# Reshaping a Minibinder Against a NIPSNAP Protein

Our target is a NIPSNAP domain-containing protein from Pseudoalteromonas.

Target sequence: MASYIHSIMKKLSKVQEKQQALVLTIADKLEEQARAEIPGMVQCWFDVEYHLFPGSLILFFQFENEQALEAAKPDLLKWQKRLSAAMLKKGVILKDMRKHLTFTLLGPED

Starting minibinder: MKSKEELLEEMEKYYKESESKFTEERKKQVEAIIKILKENIEKFSDESFEIIIELLKKALDEPFGKFYLRAAIILAIKEIRQ

Every structure, contact and ranking in this talk comes from computation on modelled interfaces; nothing has been measured at the bench.

## The loop before helix 4, and position 67

Step 1 is a single mutation, F64H, made in the starting design, which is our first working design. F64 sits in the binder's loop just ahead of helix 4, and its ring rests against the target's L24, T25 and D28. Can a more polar ring do better there? The mutation is predicted to be very helpful. H64 keeps all three neighbors and adds hydrogen bonds to T25 and D28. Probably a polar ring suits this spot because it can serve the acidic D28 as well as the greasy L24. H64 enters the working design.

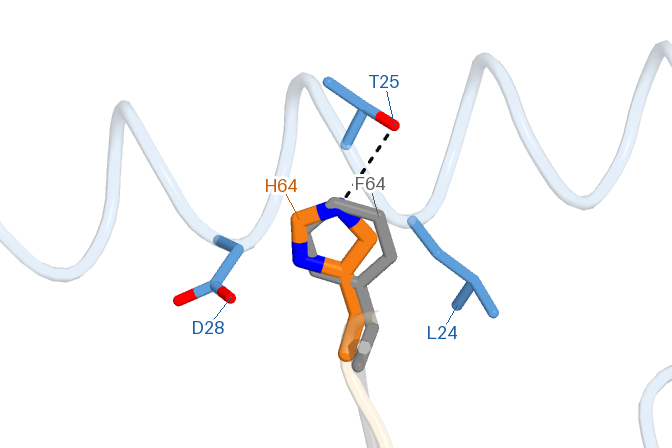
Close-up of F64H with the target's L24, T25 and D28; the old side chain is gray, the new one orange and the target's residues blue. These views use one predicted model apiece and draw its polar contacts as dashes; the text counts only contacts that most of the models share.

Step 2 brings four mutations together: E31D/H64T/F67L/R70K. On the binder, E31 in helix 2 has no lasting contact with the target. H64 has the contacts we just saw. F67, early in helix 4, makes a hydrogen bond to Y4 through its backbone, while its ring covers Y4, L24, A27 and D28. R70 forms a salt bridge with the target's own E31 and a hydrogen bond to Q43. The combination ranks far worse, and the working design stays as it was. The model no longer places the binder with any certainty, so there are no new contacts to read. Threonine and leucine both give up a ring, which may contribute, but four changes at once hide the culprit.

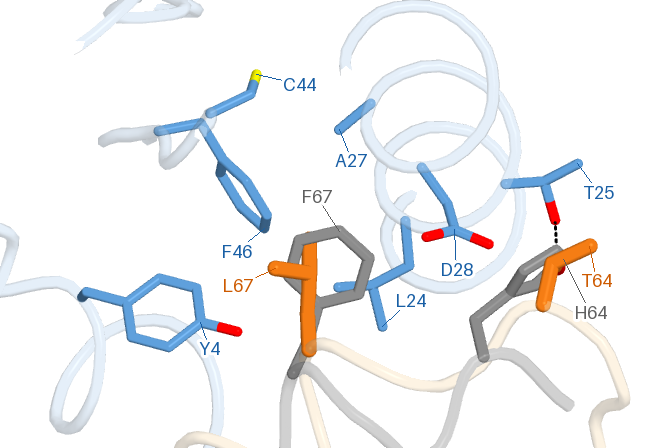
Close-up of F67L and H64T, with Y4, L24, A27 and D28 among the target residues drawn.

Step 3 isolates position 67 with F67N. The phenylalanine being replaced has the same backbone hydrogen bond to Y4 and the same packing against Y4, L24, A27 and D28. By the score, the asparagine version is far inferior, and F67 stays. Again the binder has no reliable placement. A small polar side chain likely cannot replace the greasy surface that the ring offers to L24 and A27.

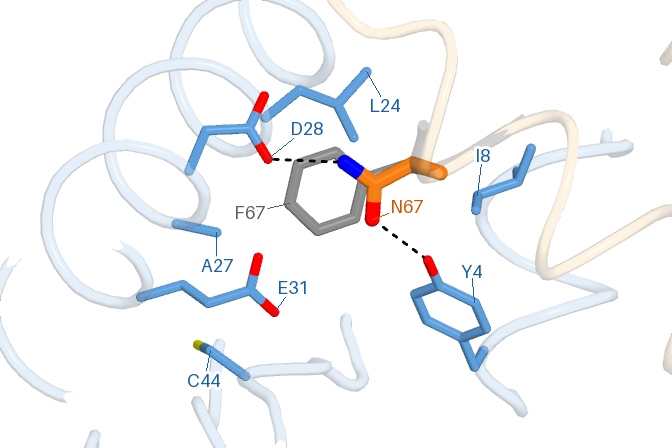
Close-up of F67N, with Y4, L24, A27 and D28 among the target residues drawn.

## The middle of helix 4

Step 4 pairs R70K/I74L. R70 holds the target's E31 by a salt bridge and Q43 by a hydrogen bond. One turn further along, I74 lies against I5, P108 and E109. The pair underperforms in silico, so neither mutation is kept. K70 still reaches Q43 and now leans on Y4 and P108, but its salt bridge to E31 is gone. L74 touches the same three residues as before. The missing charge pair may explain the drop, though the step cannot separate the two mutations.

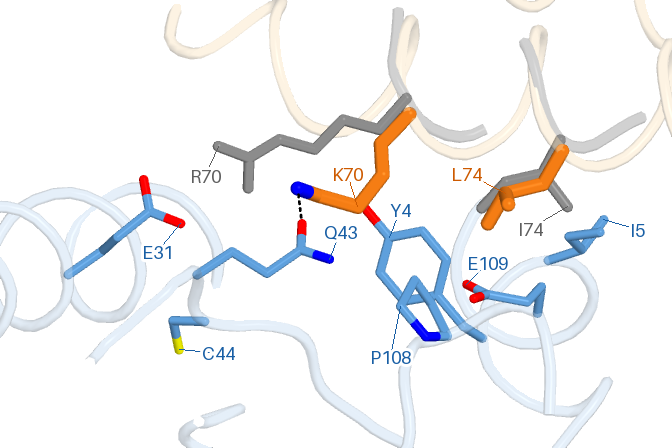
Close-up of R70K and I74L, with E31, Q43, P108 and E109 among the target residues drawn.

Step 5 stays at position 74 with I74A alone, shrinking the side chain that meets I5, P108 and E109. What does losing that bulk do? The alanine version ranks better and becomes the working design. A74 still touches all three residues. Around it, L55 gains contact with M9, A71 with Y4, and R70 adds a hydrogen bond to the backbone of C44; F67 loses its packing on Y4, and L75 its packing on M9. Perhaps a smaller side chain simply fits this spot with less crowding.

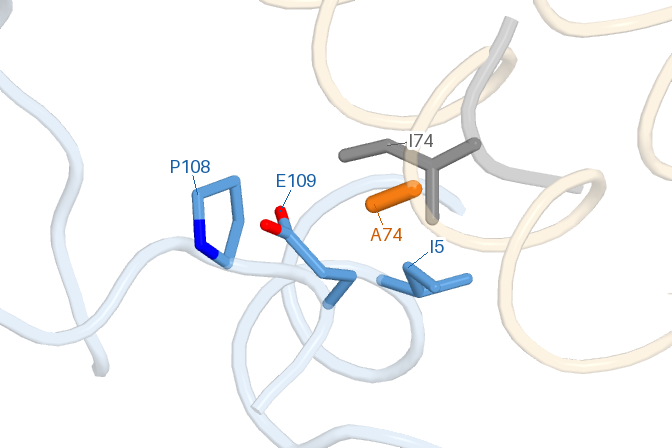
Close-up of I74A with the target's I5, P108 and E109.

Step 6 combines Y68W/R70K. Y68 packs against I8 and L24 and hydrogen-bonds to Q20. R70 has its salt bridge to E31, contacts Q43 by packing and a hydrogen bond, and also bonds to the backbone of C44. The pair is predicted to be harmless: it ranks about level with the working design, which is left unchanged. W68 keeps only I8. K70 retains E31 and Q43 and picks up Y4, while A71 gains I8 and R81 gains a salt bridge with E109. These gains may offset the losses, since lysine keeps the positive charge facing E31.

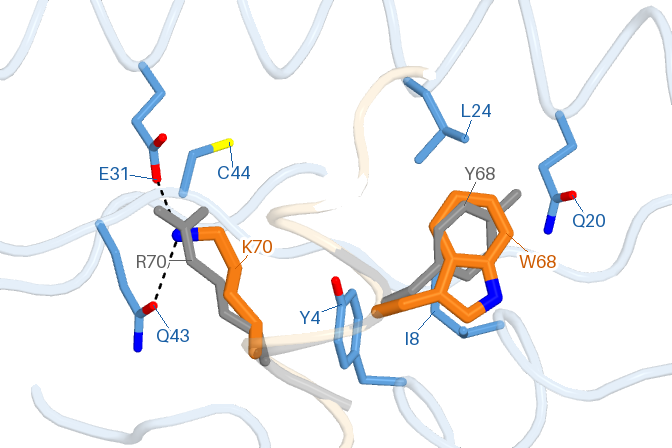
Close-up of R70K and Y68W, with Y4, I8, Q20, E31 and Q43 among the target residues drawn.

## The end of helix 4, and helix 2

Step 7 carries four mutations, S48K/R70K/I77K/K78M. S48, in helix 3, has no lasting contact with the target. R70 makes the contacts listed a moment ago. Near the end of helix 4, I77 rests on E109, and K78 on A2 and E109. Together the four outperform the working design in silico, and all are carried forward. K48 still touches nothing. K70 pairs with E31, bonds to Q43 and packs on Y4; K77 and M78 both lie against E109. Elsewhere, E25 gains a salt bridge with R35, and A71 gains I8. A lysine beside the acidic E109 is a plausible help, but the credit belongs to the set.

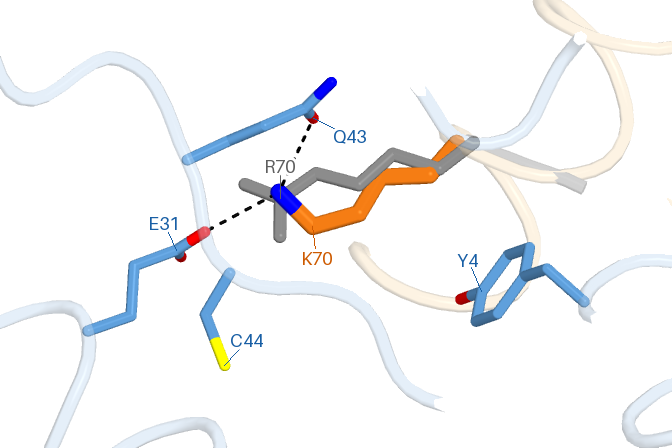
Close-up of R70K with the target's Y4, E31, Q43 and C44.

Step 8 tries E25W/F67Y/K70H/A71W. E25, in helix 2, pairs with R35. F67 has its backbone hydrogen bond to Y4 and packs on L24, A27 and D28. K70 touches Y4, E31 and Q43, and A71 nestles against Y4 and I8. This set is predicted to be severely harmful, and none of it is kept. The model finds no dependable placement for the binder. One suspect is the bulk of tryptophan where a tiny alanine sits, but the other three mutations are suspects too.

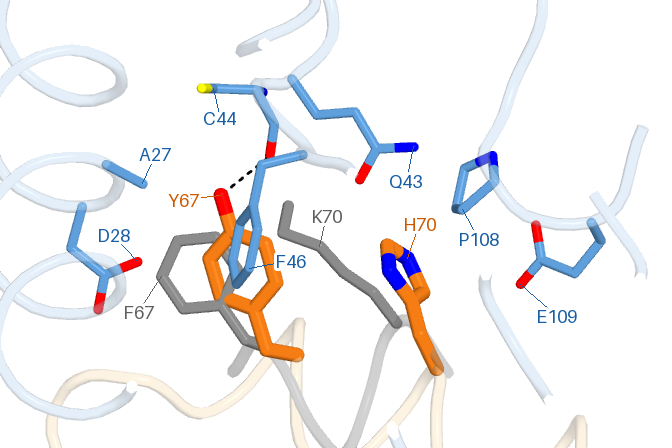
Close-up of F67Y and K70H, with A27, D28, Q43 and F46 among the target residues drawn.

Step 9 leaves the contact surface with F22L/R26M. F22 is in a loop and R26 in helix 2, and neither has a lasting contact with the target. The pair is superior by the score and joins the working design. L22 and M26 touch nothing on the target either, so the contacts do not explain the gain.

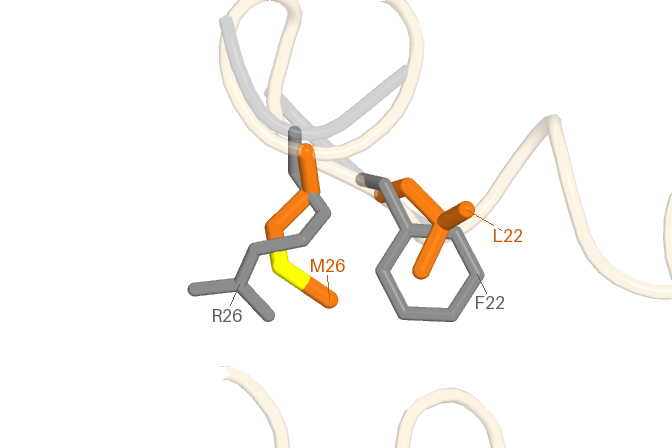
Close-up of F22L and R26M, with no target residue close enough to be drawn.

## Helix 3, and position 67 again

Step 10 is L55Q/F67L. L55, in helix 3, packs on M9; F67 makes its usual contacts with Y4, L24, A27 and D28. The double mutant ranks far worse and is set aside. The binder settles differently on the target. Q55 has only loose contact with I8 and M9. L67 keeps the backbone hydrogen bond to Y4 and packs on Y4 and L24, but A27 and D28 are lost. K66 also loses its packing and salt bridge with D28, and Y68 loses L24. A polar glutamine is a poor match for greasy M9, which may be part of the trouble.

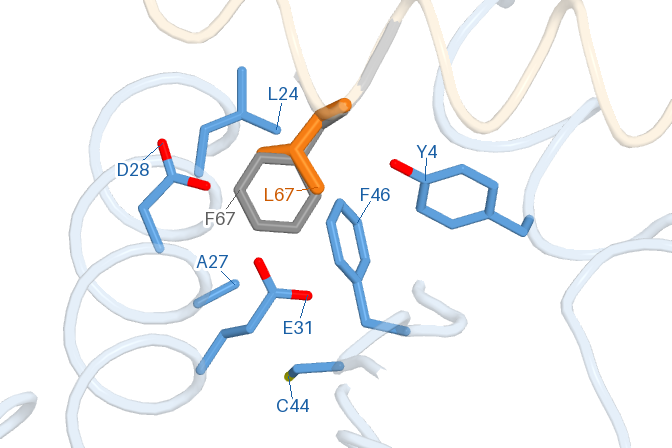
Close-up of F67L, with Y4, L24, A27 and D28 among the target residues drawn.

Step 11 changes four contact positions: E25L/K66L/K70S/A74R. E25 pairs with R35. K66, at the start of helix 4, packs on D28 and forms salt bridges with D28 and E31. K70 also pairs with E31, and A74 meets I5, P108 and E109. The set is far inferior by the score, and the working design stands. No trustworthy placement comes out of the model. Three of these mutations erase a charge that had an opposite partner on the target, a likely cost, though not one we can divide among them.

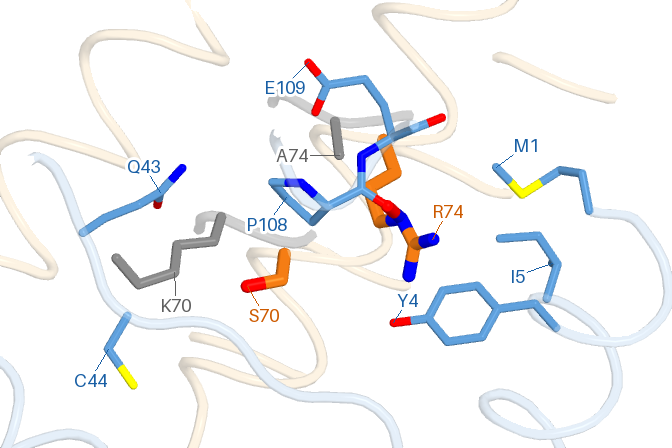
Close-up of A74R and K70S, with Y4, I5, Q43, P108 and E109 among the target residues drawn.

Step 12 joins F67I/R81E. F67 has the contacts we know, and R81, near the binder's end, forms salt bridges with E109 and D110. The pair underperforms badly in silico and is not adopted. The binder's position is again unresolved. E81 would set a negative charge near two acids, so repulsion is a fair guess, but I67 may be just as much to blame.

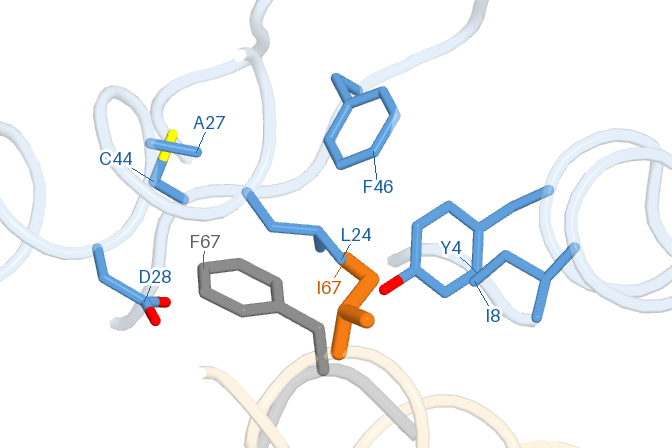
Close-up of F67I, with Y4, L24, A27 and D28 among the target residues drawn.

## Positions 70 and 71, and their neighbors

Step 13 is K70H/A71F. K70 packs on Y4, pairs with E31 and bonds to Q43; A71 fits against Y4 and I8. The prediction is strongly harmful, and both residues stay as they were. Once more the model cannot settle the binder. A bulky ring in alanine's place may be too much, although histidine's weaker hold on a positive charge could matter as well.

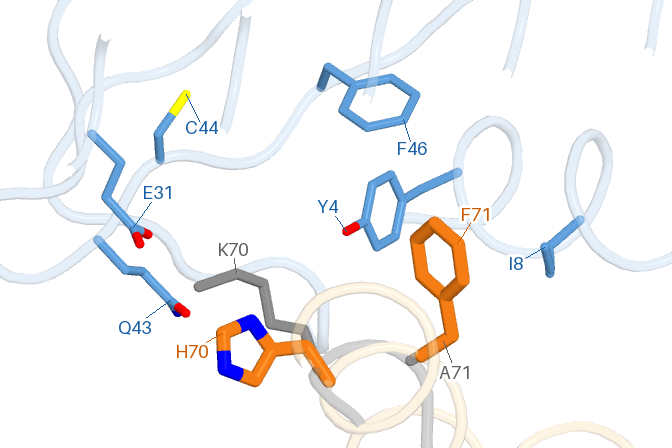
Close-up of A71F and K70H, with Y4, I8, E31 and Q43 among the target residues drawn.

Step 14 offers K70R/A74I/A76T/M78K. K70 and A74 have the contacts already described, A76 has none that last, and M78 packs on A2 and E109. The quartet ranks worse, and the working design holds. R70 keeps E31 and Q43 and bonds to the backbone of C44, but leaves Y4. I74 touches the same residues as A74, T76 touches nothing, and K78 loses its contacts. F67 gains Y4 and L75 gains M9, while E25 loses R35, A71 loses Y4 and K77 loses E109. The lost packing of M78 may play a part, but no single mutation can be charged with the result.

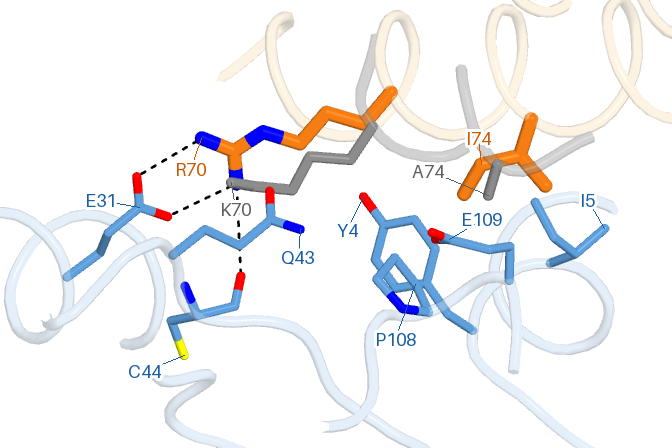
Close-up of K70R and A74I, with Y4, I5, E31, Q43 and P108 among the target residues drawn.

Step 15 is K70T/A71Y, at the same two neighbors of Y4. K70 also serves E31 and Q43, and A71 also touches I8. The pair is far inferior by the score and goes no further. T70 keeps only the hydrogen bond to Q43. Y71 does find partners: it packs on I5, I8 and P108 and bonds to the backbone of F46. F67 gains F46 as well, yet K66 loses D28 and A74 loses I5. Threonine has no charge to offer E31, which probably hurts.

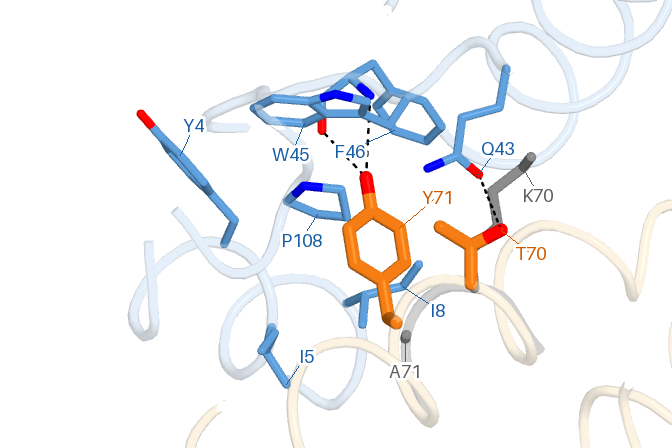
Close-up of A71Y and K70T, with Y4, I5, I8, Q43 and F46 among the target residues drawn.

Step 16 pairs A71R/M78N. A71 lies on Y4 and I8, M78 on A2 and E109. The pair ranks far worse, so A71 and M78 remain. R71 grazes F46, and N78 grazes E109. F67 gains F46 but loses its backbone hydrogen bond to Y4, Y68 loses I8, and K70 loses Y4. A charged arginine is an unlikely replacement for alanine beside greasy I8, though N78 shares the suspicion.

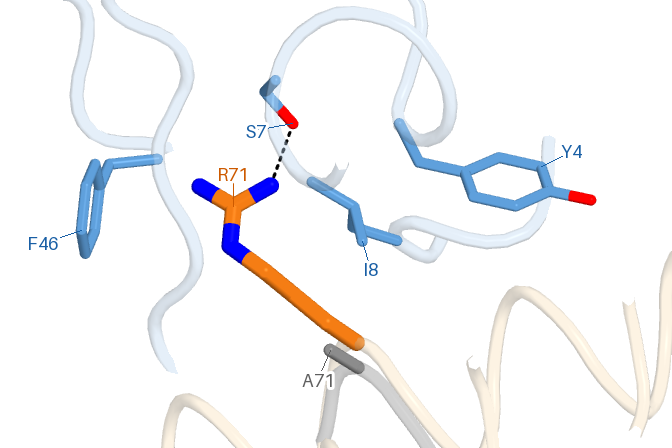
Close-up of A71R with the target's Y4, S7, I8 and F46.

## The loop once more

Step 17 returns to the loop with H64W alone. H64 packs on L24, T25 and D28 and hydrogen-bonds to the last two. The tryptophan version is inferior by the score, and H64 stays. W64 still packs on all three residues, but both hydrogen bonds disappear; F67 gains F46, and Y68 loses L24. It seems that a ring alone is not enough here without the polar contacts.

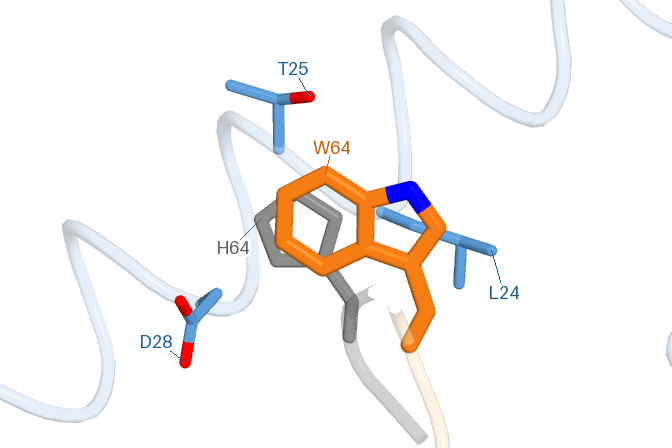
Close-up of H64W with the target's L24, T25 and D28.

The best design overall is therefore the one reached at step 9. It carries F22L, R26M, S48K, F64H, R70K, I74A, I77K and K78M, and is predicted to be far better than the start.

Final design: MKSKEELLEEMEKYYKESESKLTEEMKKQVEAIIKILKENIEKFSDEKFEIIIELLKKALDEPHGKFYLKAAIALAKMEIRQ

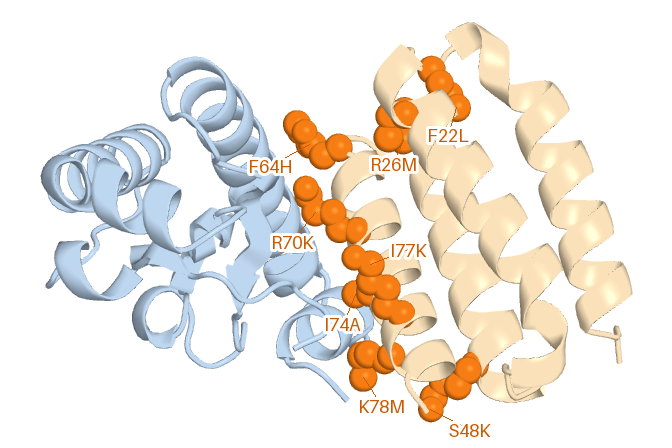
The whole final complex, with the target in pale blue, the binder in pale orange and the side chains that differ from the start as orange spheres.

## What this target wants from a binder

The predictions favor a helix 4 that lies along the target with a mixed face: one aromatic anchor, some small residues and several positive charges.

The anchor is F67, against L24, A27 and D28. Asparagine fails there on its own, and leucine, isoleucine and tyrosine appear only in combinations that rank far worse. Just before it, position 64 favors histidine, which both packs and hydrogen-bonds; phenylalanine and tryptophan, each compared directly, rank lower.

Positive charge suits the acidic patches. K66 faces D28 and E31, K70 faces E31, and K77 and R81 face the acidic tail at E109 and D110. At 70, lysine and arginine both appear in weaker and stronger designs, so the choice between them is open; histidine, serine and threonine occur only in poor combinations. In helix 2, E25 can pair with R35, and both sets that remove it do badly.

Positions 71 and 74 favor small side chains. Alanine beats isoleucine at 74 in a direct comparison. At 71, the case against phenylalanine, tyrosine, tryptophan and arginine is consistent but always tangled with other mutations. Greasy L55 suits M9, and Y68 serves I8, L24 and Q20, although tryptophan at 68 looks tolerable in its one pairing. M78 is favored at the tail, again only as part of a set.

What to avoid, then, is losing the ring at 67, bulk at 71 and 74, and negative charge near E109 and D110, with that last caution resting on one double mutant. And leave room for surprises: the helpful pair at 22 and 26 never touches the target.